Biochemist: The target is isoprenyl transferase from Anaplasma, possibly just one domain of it. The site mixes aromatic and aliphatic side chains, which favor burial, with arginines and acids, which need water or a polar partner. How does a helical minibinder of 73 residues cover the first kind without stranding the second?

Target sequence: MSAMVHKLPRHVAIIMDGNRRWAESRGLPQMEAYTKGLSAAEKVVEACIGHSIKHLTLYAFSMENWFRNTEEVSDIMGMFASYLSSPELRKLADDYGASIRFVGDLKLLRIDVVELMFDIQSVTRNNDALCLNVAVSYGARQDIIQAVNAALDSGIESVDGEMLNSFMWTKGLPDVDLLIRSGGEKRLSNFLLWQLAYAELYFCDTMWPDFTAAHFSNALDNYLARNRKYGR

Starting binder: MSRPERIIRELEENGFDYAAEYLRIAMRRNPDSVRYSVREMIREIEFEYGYDPDDFDDESMRRLYEILKDFVR

In silico complex, binder last:
């Protein structure tokens, strides 16, 4: 058993940023960036499984993305419905043994998208090579606020960290060990605040549509170097 | 019509139906939650586009920003 197996992150989270800038710098439609970005996400899923990383969480649609105009949001929802219903997604999940789960506030989503999310969660739930968590309609402040409100509504008089975790949209997931953000910005953008309390933060300038398995491996190498510095 | 109800209608009239519904849910909980939510929306736009709407490269986001800033004044 190698020392790297004991030091690899159990849970990697990714902010997939840079799609708009990628398309604009090339004079290409936004949908081209989304298509390449989807391929990049699939390559990272494959890389996680190859490294035996058990949990991957992807920031697919933020709470703030709802503020875009109606046509843009509707187009994105159509893209979700198309991909969630695709035989390609199911084949990839089956071939890699990935379970797929969604975290976030689903009340604003189209009912047909929610039904497709439920379907893929159900048919993949017993896969155990990777837990893929897709944050849709997600905001960390909203997650905390809804968890506090759920605790109050349950009639409890006080919470500790374990109890608060049980009300979070991310309940059942381990805390994040490594956060990766593509696209050059160095901030969290309302992603996984509670869950990142002890995470290593890795920011890179690569735009998400250009993100590769090699970029992911570089982030892992950086993570391992930092752990060696702090002794264990 | 209350101030929170007016911004919700204005968002719908300007093609921001999902933002309007987001605020409507907040208003059901507590009308003060609408102001909090609008401030969060402004913060995210400012991180992405900056503080000067004349510099925004997306006319839709410029219009949204102006509506939201007017509400919090």
């Amino acid at each position: 058993m190698s020392a790297m197996v004991h030091k690899l992150p159990r849970h990697v989270a990714i902010i997939m940023d840079g799609n708009r800038r990628w398309a604009e710098s090339r004079g290409l439609p936004q949908m081209e960036a989304y298509t390449k970005g989807l391929s990049a996400a699939e390559k990272v899923v494959e890389a996680c499984i190859g490294h035996s990383i058990k949990h991957l969480t992807l920031y697919a649609f933020s709470m703030e993305n709802w503020f875009r105009n109606t046509e843009e949001v509707s187009d994105i929802m159509g893209m979700f419905a198309s991909y969630l219903s695709s035989p390609e997604l199911r084949k990839l999940a089956d071939d890699y043994g990935a379970s797929i789960r969604f975290v976030g506030d689903l009340k604003l989503l189209r009912i047909d998208v929610v039904e497709l999310m439920f379907d893929i969660q159900s048919v993949t739930r017993n896969n155990d090579a990777l837990c893929l968590n897709v944050a849709v309609s997600y905001g960390a402040r909203q997650d905390i606020i809804q968890a506090v409100n759920a605790a109050l509504d349950s009639g409890i008089e006080s919470v500790d960290g374990e109890m608060l975790n049980s009300f979070m949209w991310t309940k059942g997931l381990p805390d994040v060990d490594l956060l990766i953000r593509s696209g050059g910005e160095k901030r969290l953008s309302n992603f996984l605040l509670w869950q990142l309390a002890y995470a290593e933060l890795y920011f890179c300038d690569t735009m998400w549509p250009d993100f590769t398995a090699a970029h992911f491996s570089n982030a892992l190498d950086n993570y391992l170097a930092r752990n060696r510095k702090y002794g264990r | 019509m209350s101030r929170p109800e007016r911004i919700i209608r204005e968002l719908e009239e300007n093609g921001f139906d999902y933002a309007a519904e987001y605020l409507r849910i907040a208003m059901r909980r507590n009308p003060d939650s609408v102001r909090y939510s609008v401030r969060e929306m402004i913060r995210e736009i400012e991180f992405e586009y900056g503080y000067d709407p004349d510099d925004f490269d997306d006319e839709s986001m410029r219009r949204l920003y102006e509506i939201l800033k007017d509400f919090v004044r």

Structural biologist: Its second helix lies against the target's hydrophobic residues, its third runs past charged ones, and its loops and fourth helix add contacts. All the structures and effects we discuss are computed, and none is measured by experiment. Each trial makes a substitution in the parent sequence, meaning the best design so far.

Biochemist: The first trial is E21P. The binder's E21, in helix 2, rests against the target's L108. Does E21P hurt predicted binding?

Structural biologist: Yes, it hurts badly, and the prediction no longer places the binder with any confidence. Proline lacks an amide hydrogen and restricts the backbone, so it probably distorts a helix that supplies much of the interface.

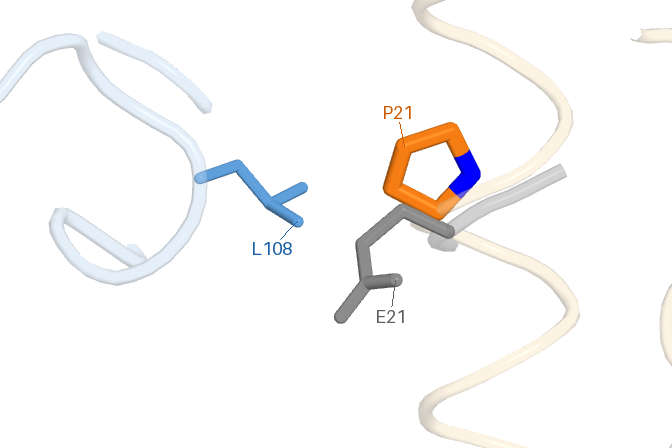
E21P beside the target's L108, with the old side chain in gray, the new one in orange and target residues in blue. The close-ups each come from a single predicted structure, whose polar contacts are dashed; the text goes by what most predictions agree on, which may be fewer bonds.

Biochemist: In the same helix, the binder's Y18 lies against the target's W66, T70 and V73. Say what Y18G does to the modelled interaction.

Structural biologist: Nothing notable; the interaction is predicted to hold. Glycine only grazes the target's W66 and L108, and the binder's Y22 loses contact with L108. Removing a large ring would normally cost something, and the contacts don't explain this tolerance. With no gain, the parent sequence keeps tyrosine.

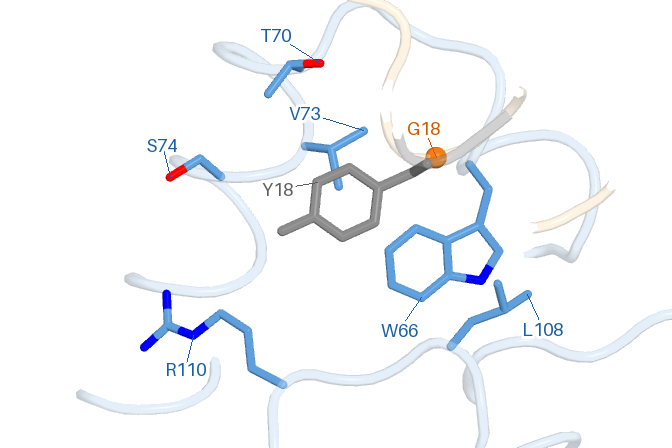
Y18G with the target's W66, T70, V73, S74, L108 and R110.

Biochemist: The binder's S60, in helix 4, hydrogen-bonds to N69 in a target loop. Is predicted binding diminished in the S60R variant?

Structural biologist: Yes, diminished. The arginine leans against N69 without that hydrogen bond and forms a salt bridge with the target's E71. The target's R20 also changes partners, from the binder's D58 to its E48. An exposed salt bridge often yields little, since both charges are already well hydrated, and this one may not repay the loss of serine's short hydrogen bond.

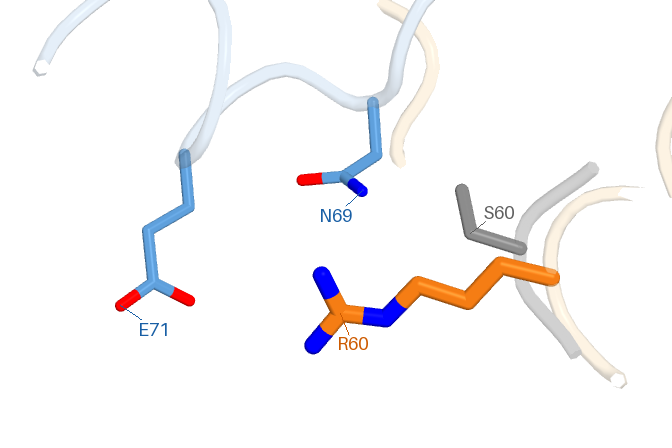
S60R with the target's N69 and E71.

Biochemist: Back to the binder's Y18, against the target's W66, T70 and V73. Does Y18L leave binding intact in the model?

Structural biologist: No, predicted binding is severely impaired, and no reliable bound arrangement emerges. Leucine is hydrophobic, but its branched shape may fit poorly where a flat ring lies. Simple loss of contact is an unlikely cause, since glycine is tolerated.

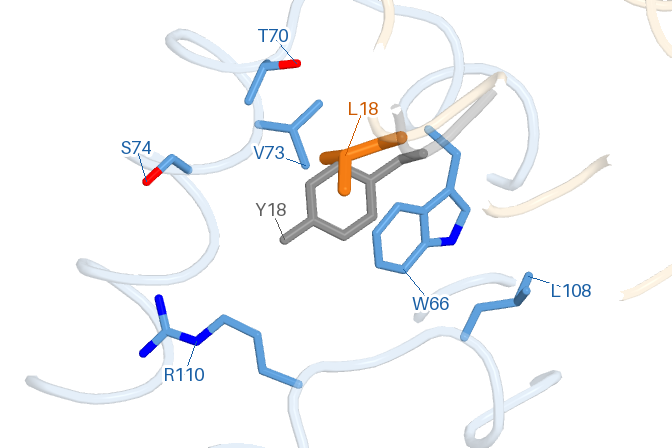
Y18L with the target's W66, T70, V73, S74, L108 and R110.

Biochemist: Further along helix 2, the binder's I25 touches the target's L108. Does I25L hurt the computed binding?

Structural biologist: No, predicted binding is essentially unchanged. Leucine meets L108 too, which suggests that either aliphatic shape serves. Elsewhere, the binder's F47 loses its packing with the target's R187, and the binder's E44 no longer sits near the similarly charged target E64. The parent sequence keeps isoleucine.

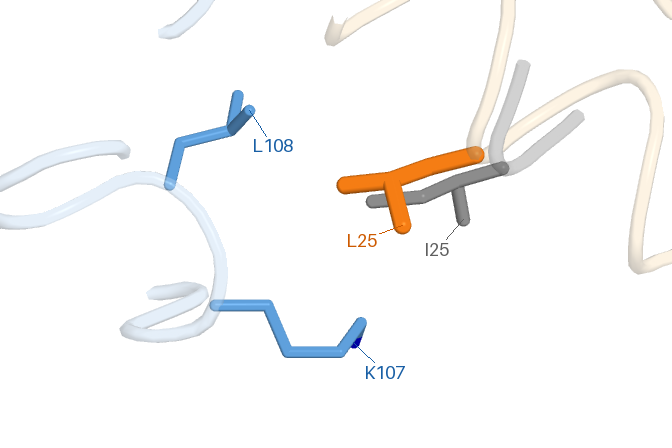
I25L with the target's K107 and L108.

Biochemist: The binder's E21 also leans on the target's L108. Say what E21M does to the predicted interaction.

Structural biologist: It holds at about the same level. Methionine keeps the L108 contact, and an unfavorable pairing of the binder's D57 with the target's E24 disappears. The glutamate's charge seems dispensable. Both side chains suit a helix, which fits the idea that proline's trouble lies in the backbone. The substitution is not carried forward.

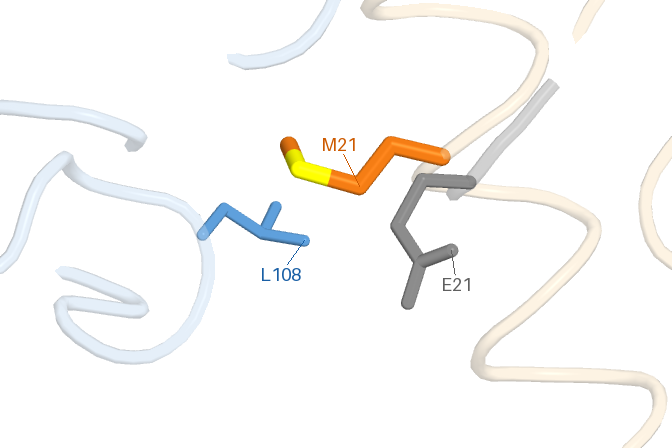
E21M with the target's L108.

Biochemist: Y18D puts an acid where the binder's tyrosine meets the target's W66, T70 and V73. Is modelled binding diminished in that variant?

Structural biologist: Yes, predicted binding is greatly diminished, and the binder's position becomes uncertain. Burying a carboxylate beside tryptophan and valine would be costly, but uncharged leucine also fares badly, so charge can be only part of the explanation.

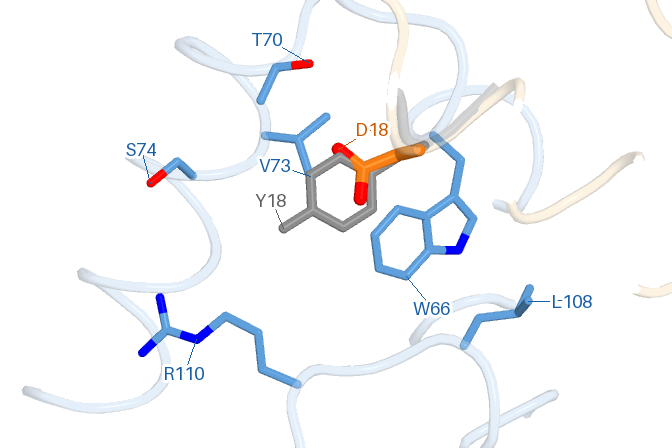
Y18D with the target's W66, T70, V73, S74, L108 and R110.

Biochemist: The binder's D58, in the loop before helix 4, forms a salt bridge with the target's R20. Does D58E leave predicted binding intact?

Structural biologist: Yes, essentially untouched. The longer acid keeps R20 and reaches the target's R68, which also gains a hydrogen bond from the binder's Y49. However, it comes near the target's negative E72, so attraction and repulsion may roughly cancel. Aspartate stays.

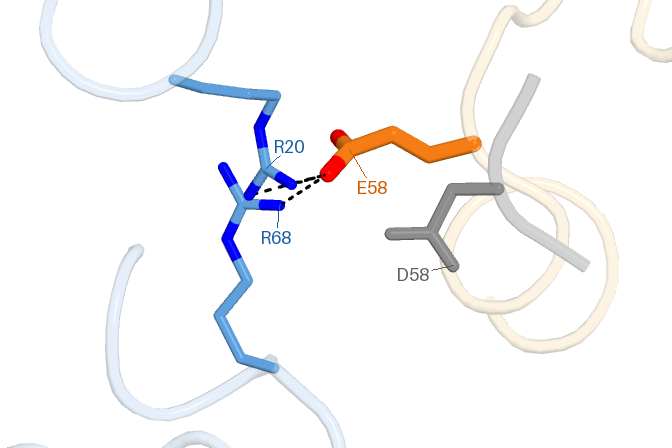
D58E with the target's R20 and R68.

Biochemist: In helix 3, the binder's R43 sits near another positive charge, the target's R141. Does R43K hurt binding in the prediction?

Structural biologist: No, the computed binding hardly moves. Lysine is also positive and remains near R141, so any repulsion presumably persists. This trial cannot tell us what removing the charge would do, and the parent sequence keeps arginine.

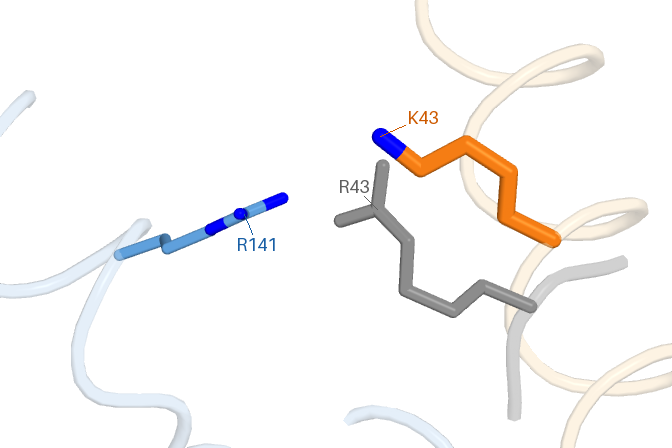
R43K with the target's R141.

Biochemist: The binder's F16, in the loop before helix 2, lies along the target's R68 and N69. Say what F16L does to the computed interaction.

Structural biologist: It is predicted to loosen it. Leucine makes only glancing contact with the target's F67, R68, N69 and T70. A broad aromatic face can lie against arginine and amide groups, and the smaller, branched leucine probably covers this loop less well.

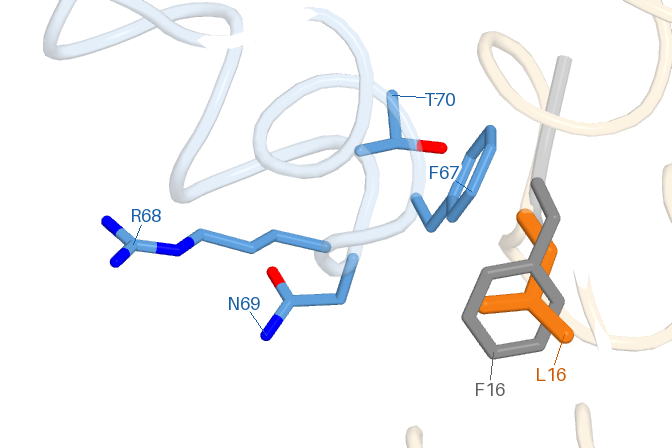
F16L with the target's F67, R68, N69 and T70.

Biochemist: The binder's D70, in helix 4, has no persistent partner on the target. Is predicted binding diminished in the D70N variant?

Structural biologist: No, it is undiminished, though no better. Asparagine finds no lasting partner either, so this charge probably lies too far from the interface to matter. The parent sequence is still the starting design.

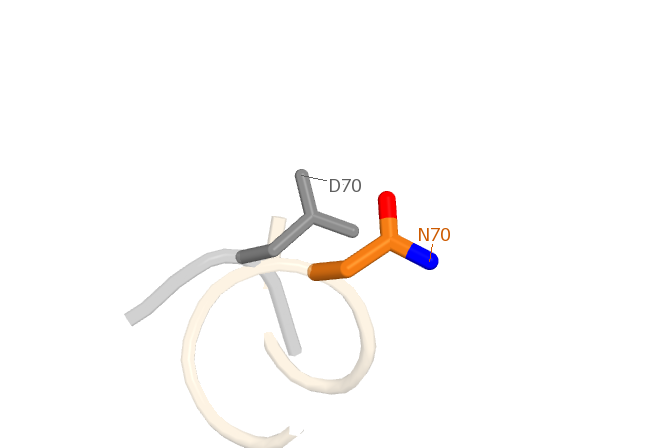
D70N, with no target residue near enough to be drawn.

Biochemist: Y18M offers a flexible side chain in place of the binder's ring against the target's W66, T70 and V73. Does it leave modelled binding intact?

Structural biologist: No, it sharply impairs predicted binding and leaves no trustworthy model of the complex. Methionine is unbranched, so branching cannot be the general explanation. Leucine, aspartate and methionine all fare badly, while glycine matches tyrosine. Perhaps an ill-fitting side chain costs more here than none at all, but the contacts don't settle it.

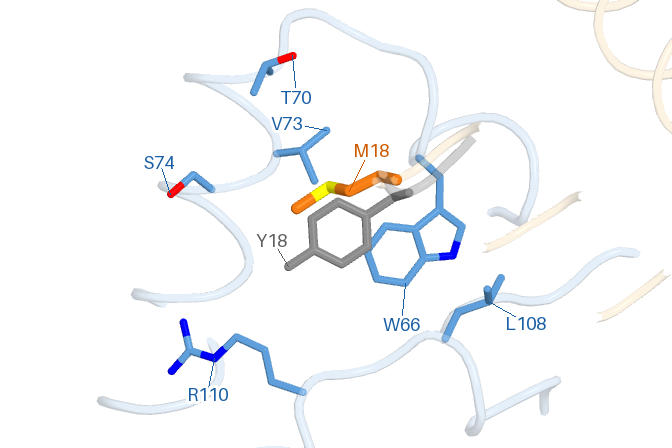
Y18M with the target's W66, T70, V73, S74, L108 and R110.

Biochemist: In helix 3, the binder's Y36 rests on the target's I145. Does Y36W hurt predicted binding?

Structural biologist: No, it helps in the prediction, and this variant becomes the parent sequence. The tryptophan lies against the target's R141, and a large indole ring is a good partner for arginine. Helix 2 gains contacts too: the binder's Y18 with the target's S74, Y22 with W66, and L23 with F67. The binder's E44 and D57 also no longer crowd the target's acidic E64 and E24. The benefit may therefore come partly from better seating of the whole binder.

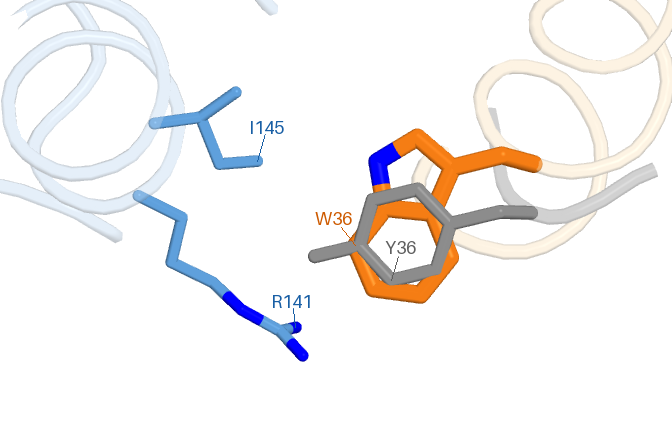
Y36W with the target's R141 and I145.

Biochemist: In this new parent sequence, the binder's F47, late in helix 3, only brushes the target's R187. Say what F47A does to the modelled interaction.

Structural biologist: It tightens the predicted interaction, and the parent sequence now carries Y36W+F47A. Despite its size, alanine sits snugly against R187. The ring apparently contributes little, and removing it may let the helix approach that target loop more closely. Alanine also favors helix formation.

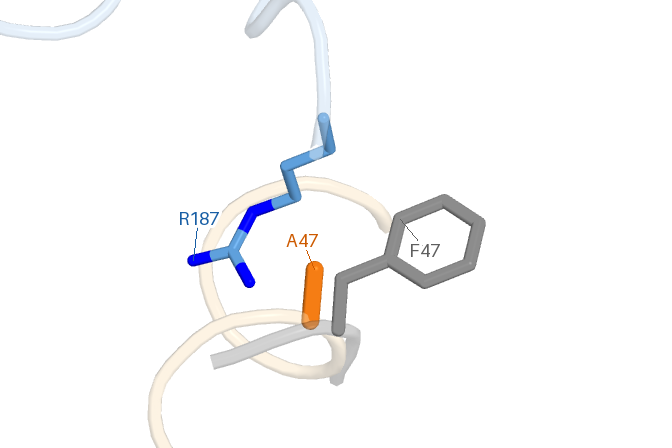
F47A with the target's R187.

Biochemist: Next door, the binder's E48 now forms a salt bridge with the target's R187. Is computed binding diminished in the E48L variant?

Structural biologist: Yes, predicted binding is diminished. Leucine cannot pair with the charge and scarcely reaches R187. The binder's W36 gains contact with the target's Q142, but that apparently does not make up for the lost salt bridge. Glutamate stays.

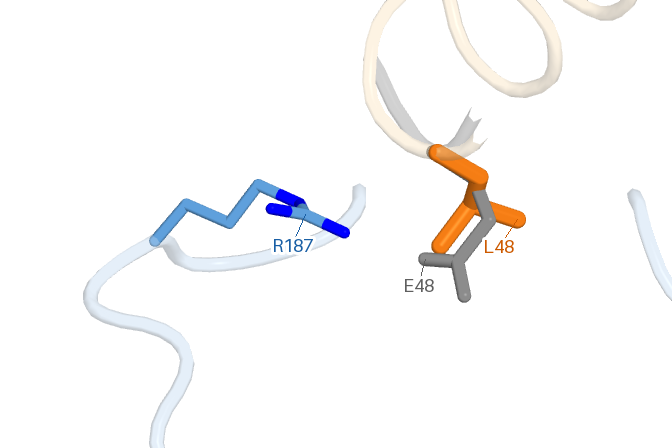
E48L with the target's R187.

Biochemist: At the start of helix 2, the binder's D17 touches the target's T70 and hydrogen-bonds to it through both backbone and side chain. Does D17A leave predicted binding intact?

Structural biologist: Yes, it is about the same. Alanine loses the side-chain hydrogen bond but keeps the backbone bond and the close contact, while the binder's F16 gains a backbone hydrogen bond to T70. The main chain seems to do most of the work here. The substitution is not adopted.

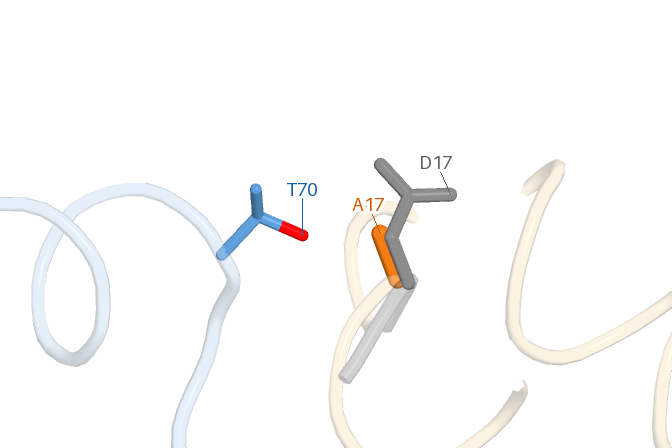
D17A with the target's T70.

Biochemist: Which design comes out best overall?

Structural biologist: The one carrying Y36W+F47A. Its predicted binding is far better than that of the starting design, and its interface is modelled with confidence.

Final binder: MSRPERIIRELEENGFDYAAEYLRIAMRRNPDSVRWSVREMIREIEAEYGYDPDDFDDESMRRLYEILKDFVR

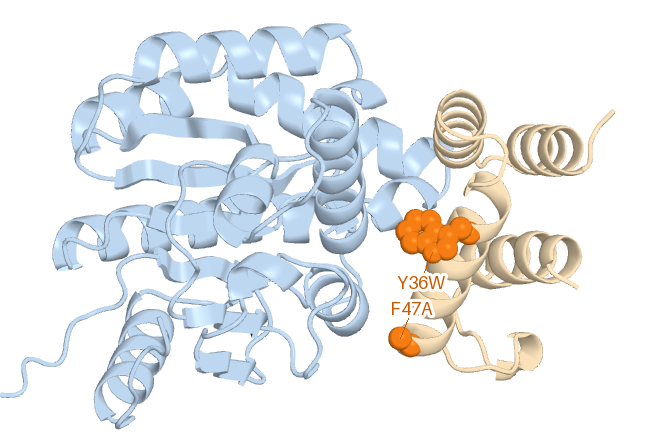
The final complex, with the target in pale blue, the binder in pale orange and the side chains that differ from the start as orange spheres.

Biochemist: What does this target want from a binder?

Structural biologist: The predictions favor a hydrophobic face over the target's M63, W66, F67 and L108, supplied by the binder's A19, Y22, L23, I25, M41 and L64. Of these, only position 25 is varied, and it accepts leucine. They favor an aromatic ring at binder position 16 along the target's R68 and N69, with nearby backbone hydrogen bonds to T70. Tyrosine suits binder position 18, although glycine is tolerated.

On helix 3, they favor tryptophan at 36 against the target's R141 and I145, and a small residue at 47 with an acid at 48 beside the target's R187. At the edges, the model pairs the binder's R29, E40 and D58 with the target's D105, R141 and R20, and the binder's S60 hydrogen-bonds to the target's N69.

In the binder, the predictions argue against proline at 21, against leucine, methionine or aspartate at 18, against leucine at 16 or 48, and against arginine at 60. Extra salt bridges alone bring no predicted gain in these trials; both improvements come from adjusting side-chain size beside a target arginine.